Fitting a minibinder to the tail end of a phage connector protein

A phenylalanine one place from the end of the chain is the most distinctive residue of this site, and the starting binder surrounded its ring with hydrophobic side chains. It belongs to a phage head-tail connector protein from Bacillota, possibly a single domain of it. Every structure and binding effect described here was computed, and however plausible, none was measured.

The target: MLEDIKILLGIRDDKEDNILRIYIRKAITAIRYYLNNDKFTDEYIKDNFQDAIIELVSTAYRNKDNKNIKAYTEGKQSITYKDNTNFTITEDVANLLPMPYGRFF

The starting binder, 89 residues long: GLGPSVWIPAGETAEIFVTESEAEEIYNRVDPKNRPYYERAYEAAKRGESPLVTMPVNKYVRVALRIFLLSDGRFRLIMHMSRIPPSEQ

The binder's first strand ran alongside the target's short strand, Y101 to F104, which ended in the terminal F105. Each variant made one change to the working design, the best so far, and was compared with it.

W7->F shrank an aromatic on the binder's first strand, where tryptophan lay against target N36, Y101, G102 and R103. The change was computed to be favorable and was carried forward. Phenylalanine kept most of those neighbors, while binder V57 reached R103 and F104, and binder N58 hydrogen-bonded to the Y101 backbone. The smaller ring may have let the partners settle closer.

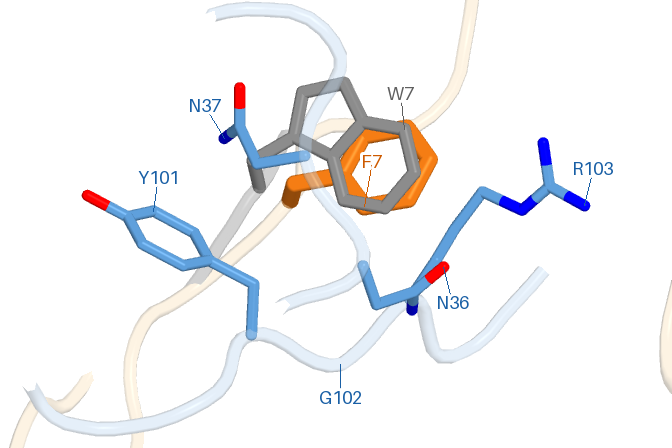
W7->F beside target N36, N37 and Y101 to R103, with the old side chain gray, the new one orange and target residues blue. Throughout, dashed lines are the polar contacts of just the one model drawn; the text follows the consensus of the predictions, so the two can differ.

Next door, I8->M altered a residue that met target G102 through a backbone hydrogen bond. This variant scored above the working design and replaced it. The bond remained, binder V6 added a backbone bond to F104 and a contact with F105, and F7 reached N37, though a few contacts elsewhere lapsed. Methionine gained no contact itself, so the benefit was probably indirect, through better pairing of the strands.

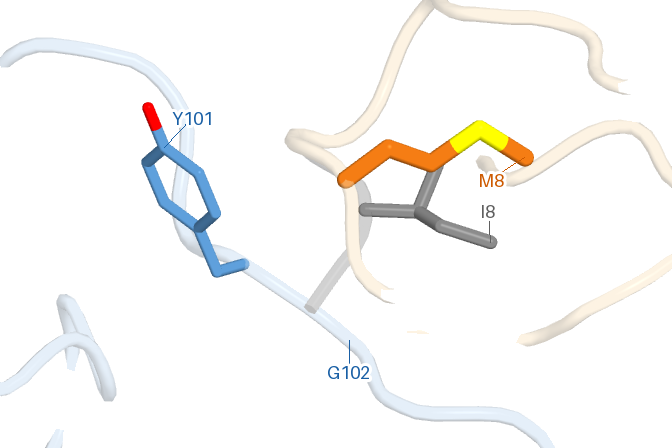
I8->M near target Y101 and G102.

V57->L enlarged a third-strand residue resting on target G102, R103 and F104. The computed effect was neutral, so valine stayed. Leucine touched the same residues, but binder V63 lost F104 and M81 lost R103, suggesting that the extra bulk merely redistributed the packing.

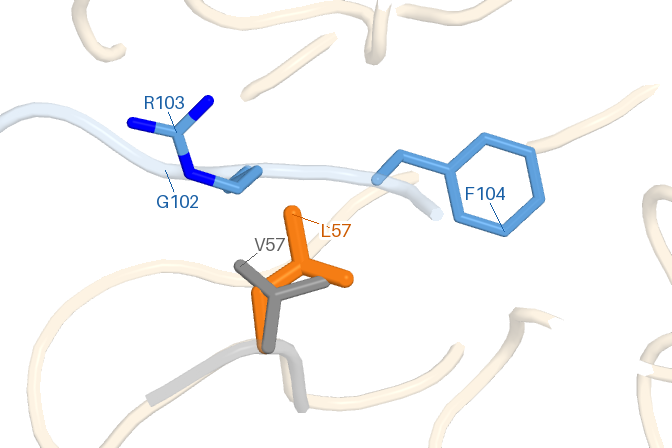
V57->L against target G102, R103 and F104.

On the second strand, I16->V trimmed a side chain that touched target F105. It scored level with the working design and was set aside. Valine made no steady contact with the target, so this touch apparently contributed little.

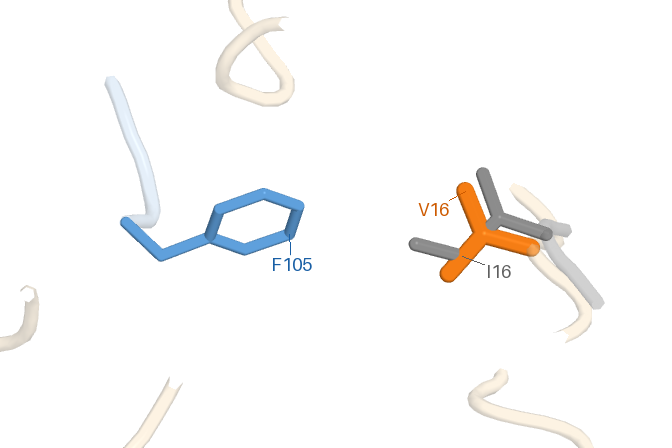
I16->V near target F105.

Y60->V removed a loop aromatic that spanned target Y33, Y34, I89 and P100. The prediction hardly moved, and tyrosine was retained. Valine reached only Y34 and P100, which suggests that the ring's wider coverage was dispensable.

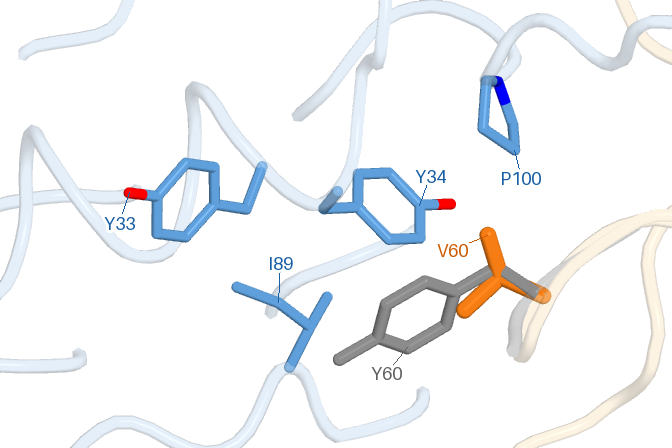
Y60->V among target Y33, Y34, I89 and P100.

Near the binder's C-terminus, P86->F replaced a loop proline lying on target T90 and E91. The variant scored on a par with the working design and was not kept. The ring added A94, while binder R83 exchanged its salt bridge with E91 for a hydrogen bond to Y34. Gains and losses may have cancelled.

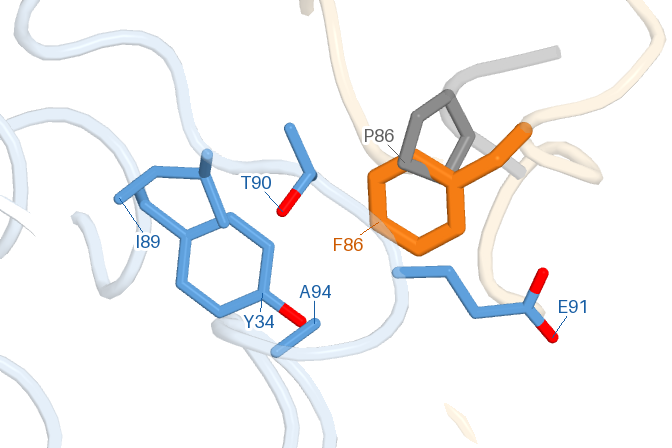
P86->F with target Y34, I89, T90, E91 and A94.

A10->Q lengthened the loop residue just past the first strand, where alanine touched target M99 and made a backbone hydrogen bond to P100. This was computed to be strongly unfavorable and was dropped. Glutamine still touched M99, but the P100 bond vanished, as did the bond from binder V6 to F104. A long polar side chain here seems to have disturbed both ends of the strand pairing.

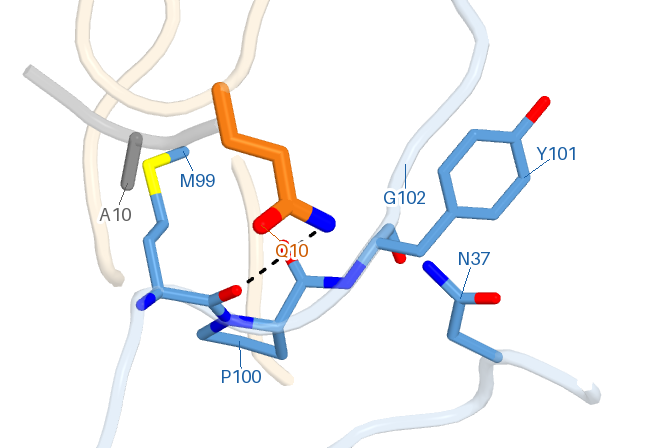
A10->Q with target N37 and M99 to G102, the old binder laid onto the new pose.

A10->K put a positive charge in place of the same alanine, beside target M99 and P100. It scored far below the working design and was discarded. The modelled complex was too uncertain for its contacts to be read, though a long, charged side chain would plausibly fit poorly against these nonpolar neighbors.

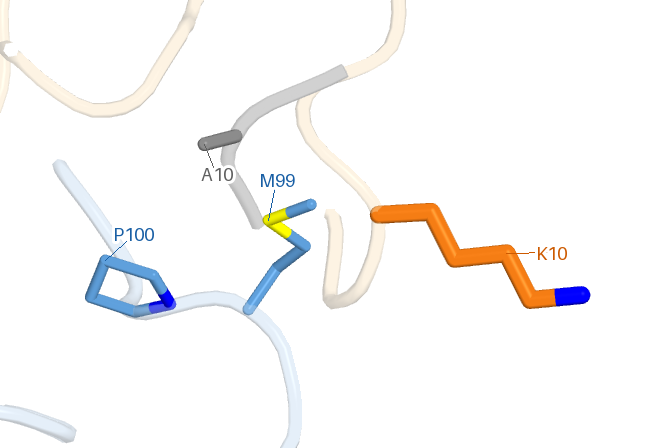
A10->K near target M99 and P100, the variant laid onto the earlier design's pose.

A10->I tried a branched hydrophobic residue at that M99 and P100 contact. The computed effect was unfavorable, though less severely, and alanine stayed. Isoleucine preserved the P100 bond and touched both residues, but binder F7 lost G102, Y60 lost P100 and R83 lost its salt bridge. Since all three larger residues fared worse, space is probably tight here, with polarity perhaps an added cost.

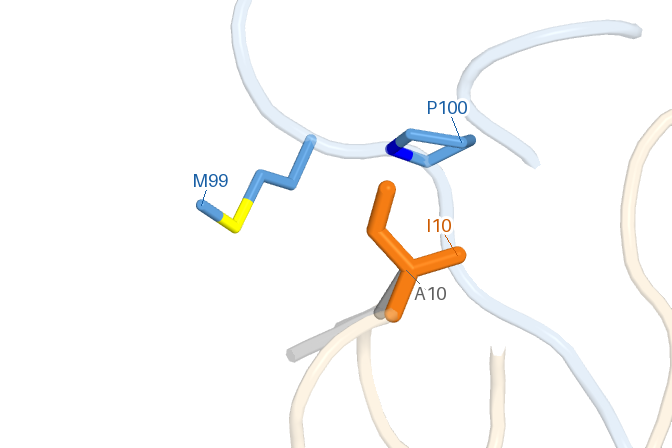
A10->I against target M99 and P100.

P85->Y changed a loop proline that only grazed target E91. It scored about even and was left behind. Tyrosine also just brushed E91, so its ring apparently found little to hold. Binder R83's salt bridge disappeared without an evident penalty.

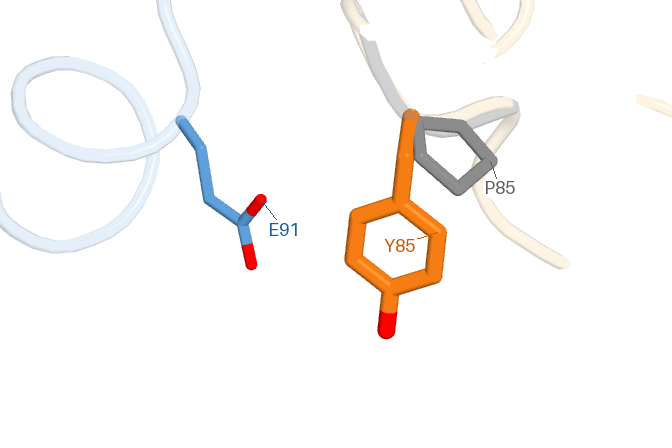
P85->Y near target E91.

On the fourth strand, L65->F made one of target F104's neighbors aromatic. The result was computed to be neutral, and leucine remained. The new ring met F104, and binder V6 and M81 joined it there as V30 and V57 withdrew. The pocket seems to have rearranged without improving.

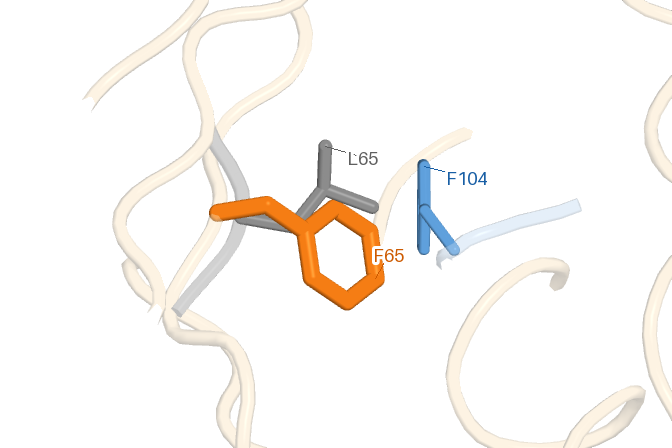
L65->F against target F104.

V61->L extended a fourth-strand residue that sat on target P100 and G102. This variant scored below the working design and was rejected. Leucine touched P100 and Y101 instead, binder V57 lost G102 and F104, and N58 lost its bond to the Y101 backbone. The longer side chain may have pushed the target strand away from the binder.

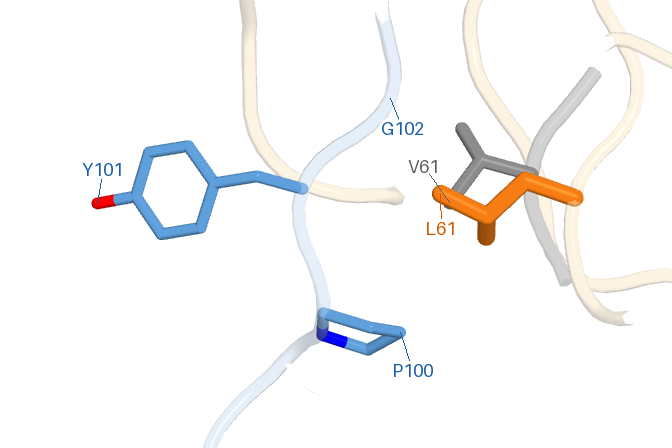
V61->L beside target P100, Y101 and G102.

In the binder's second helix, Y38->I replaced an aromatic bordering target F104. Predicted binding was essentially unchanged, so tyrosine stayed. Isoleucine held the contact, although binder M55 lost its own with F104. An aliphatic wall appears to serve about as well here.

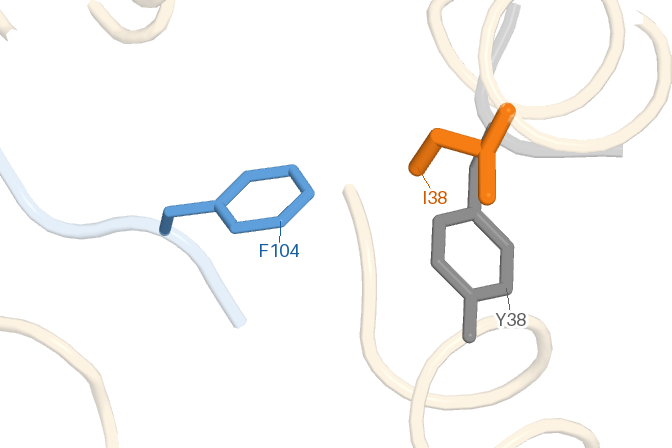
Y38->I against target F104.

I16->K brought a charge to the position where isoleucine touched target F105. It scored much like the working design and was not adopted. Lysine still lay against F105, presumably through its hydrocarbon stem. Together with the valine result, this suggests a permissive position.

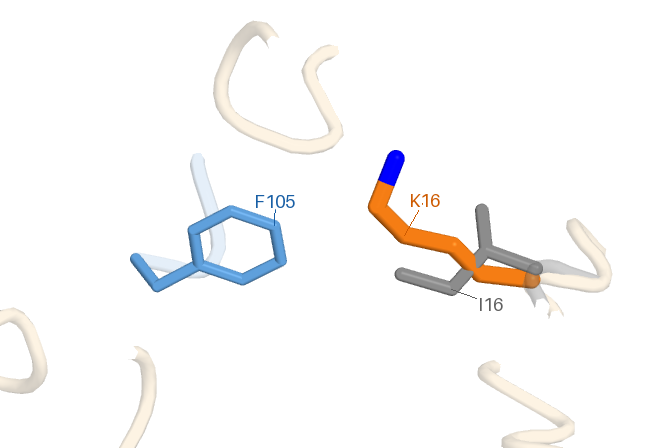
I16->K beside target F105.

M8->L revisited the residue whose backbone bonded to target G102. The change was computed to be neutral, and methionine was retained. The bond persisted, and binder V61 picked up Y101. Leucine and methionine both lack isoleucine's branch next to the backbone, which might matter, but the contacts do not settle it.

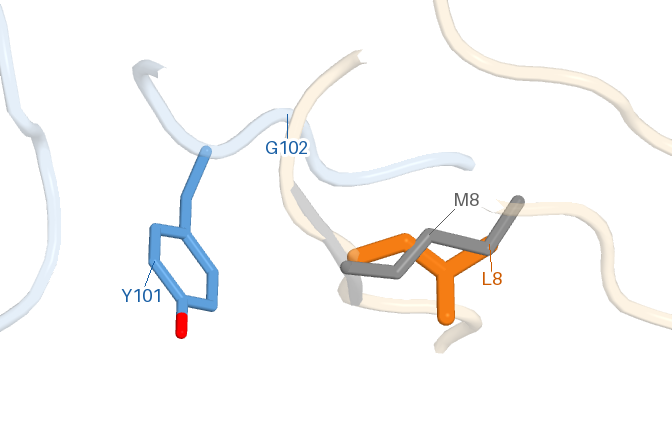
M8->L near target Y101 and G102.

P4->I altered an N-terminal loop residue at the very fringe of target F105. The variant scored level and was passed over. Isoleucine stayed just as peripheral. Binder S5 gained a hydrogen bond to R103 and V6 a backbone bond to F105, but these bonds at the edge evidently added little.

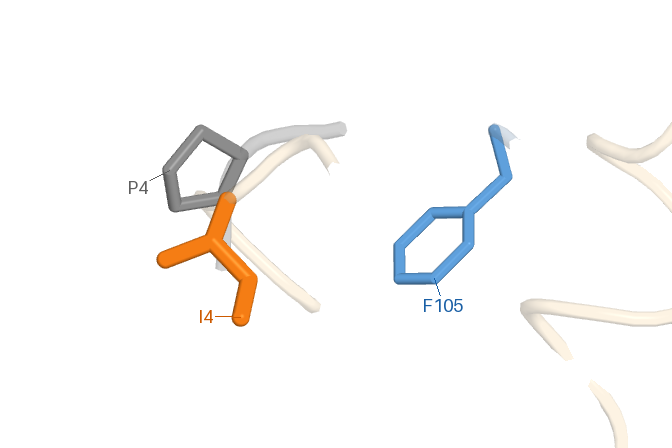
P4->I near target F105.

V30->I added a carbon to a loop residue touching target F104. No clear difference was computed, and valine stayed. Isoleucine reached F105 too, and binder I26 gained F104 while M55 lost it, probably another even trade around that ring.

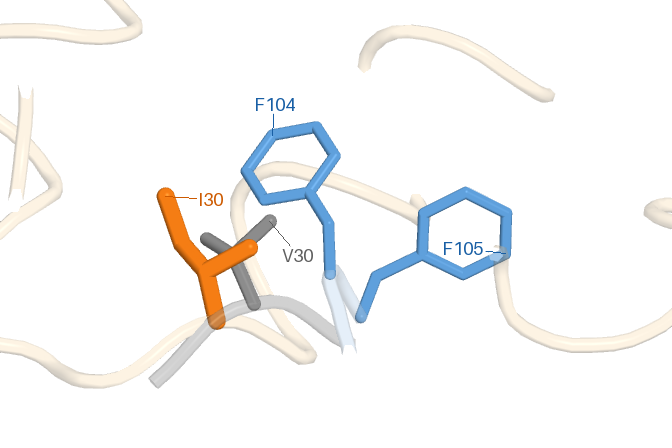
V30->I beside target F104 and F105.

S5->R replaced a loop serine that touched target R103 and hydrogen-bonded to the F105 backbone. It scored alongside the working design and was not taken up. Arginine kept both interactions and added packing against F105, but placed its positive charge near R103's. Repulsion may have offset the extra contact.

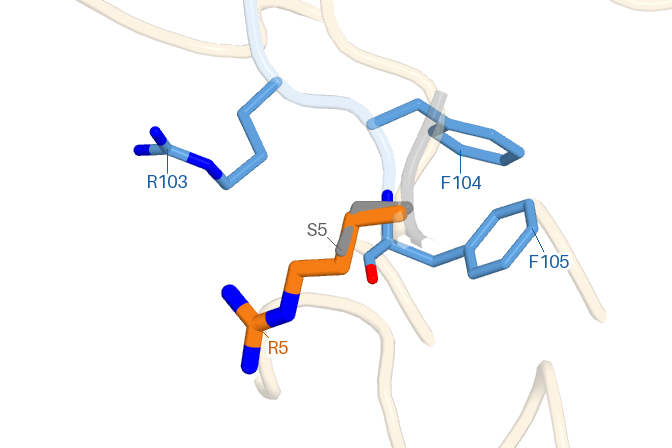
S5->R with target R103, F104 and F105.

The best design overall carried W7->F and I8->M. It scored far above the start, and its interface was modelled with confidence.

Its sequence: GLGPSVFMPAGETAEIFVTESEAEEIYNRVDPKNRPYYERAYEAAKRGESPLVTMPVNKYVRVALRIFLLSDGRFRLIMHMSRIPPSEQ

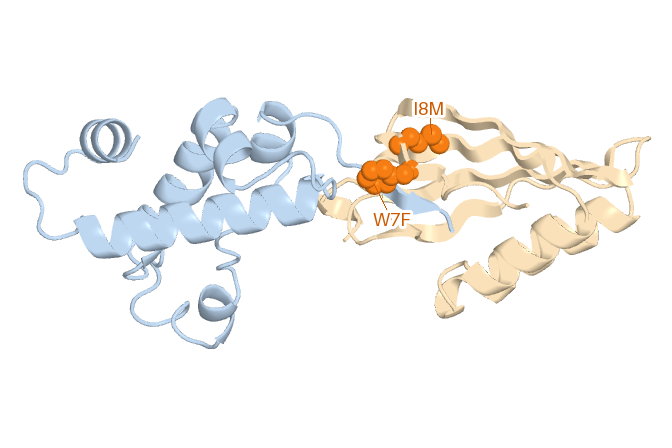
The whole final complex, with the target pale blue, the binder pale orange and the side chains that differ from the start as orange spheres.

The predictions favor a binder that pairs closely with the target's C-terminal strand, through backbone hydrogen bonds from V6 to F104, M8 to G102 and A10 to P100. Along that stretch they prefer phenylalanine to tryptophan at binder position 7, and methionine or leucine to isoleucine at 8. They also favor small residues beside target P100, alanine at 10 and valine at 61. Added bulk at either is best avoided, especially a long polar or charged side chain at 10.

Target F104 sat in a hydrophobic pocket formed by binder V30, Y38, M55, V57, V63, L65 and M79, where the nonpolar swaps tried were tolerated but brought no predicted gain. Positions near target F105 and the helical patches around Y34 and E91 were similarly forgiving. The modelled preference is for a snug, unobstructed strand pairing with F104 enclosed, and extra contacts at the edges offered little.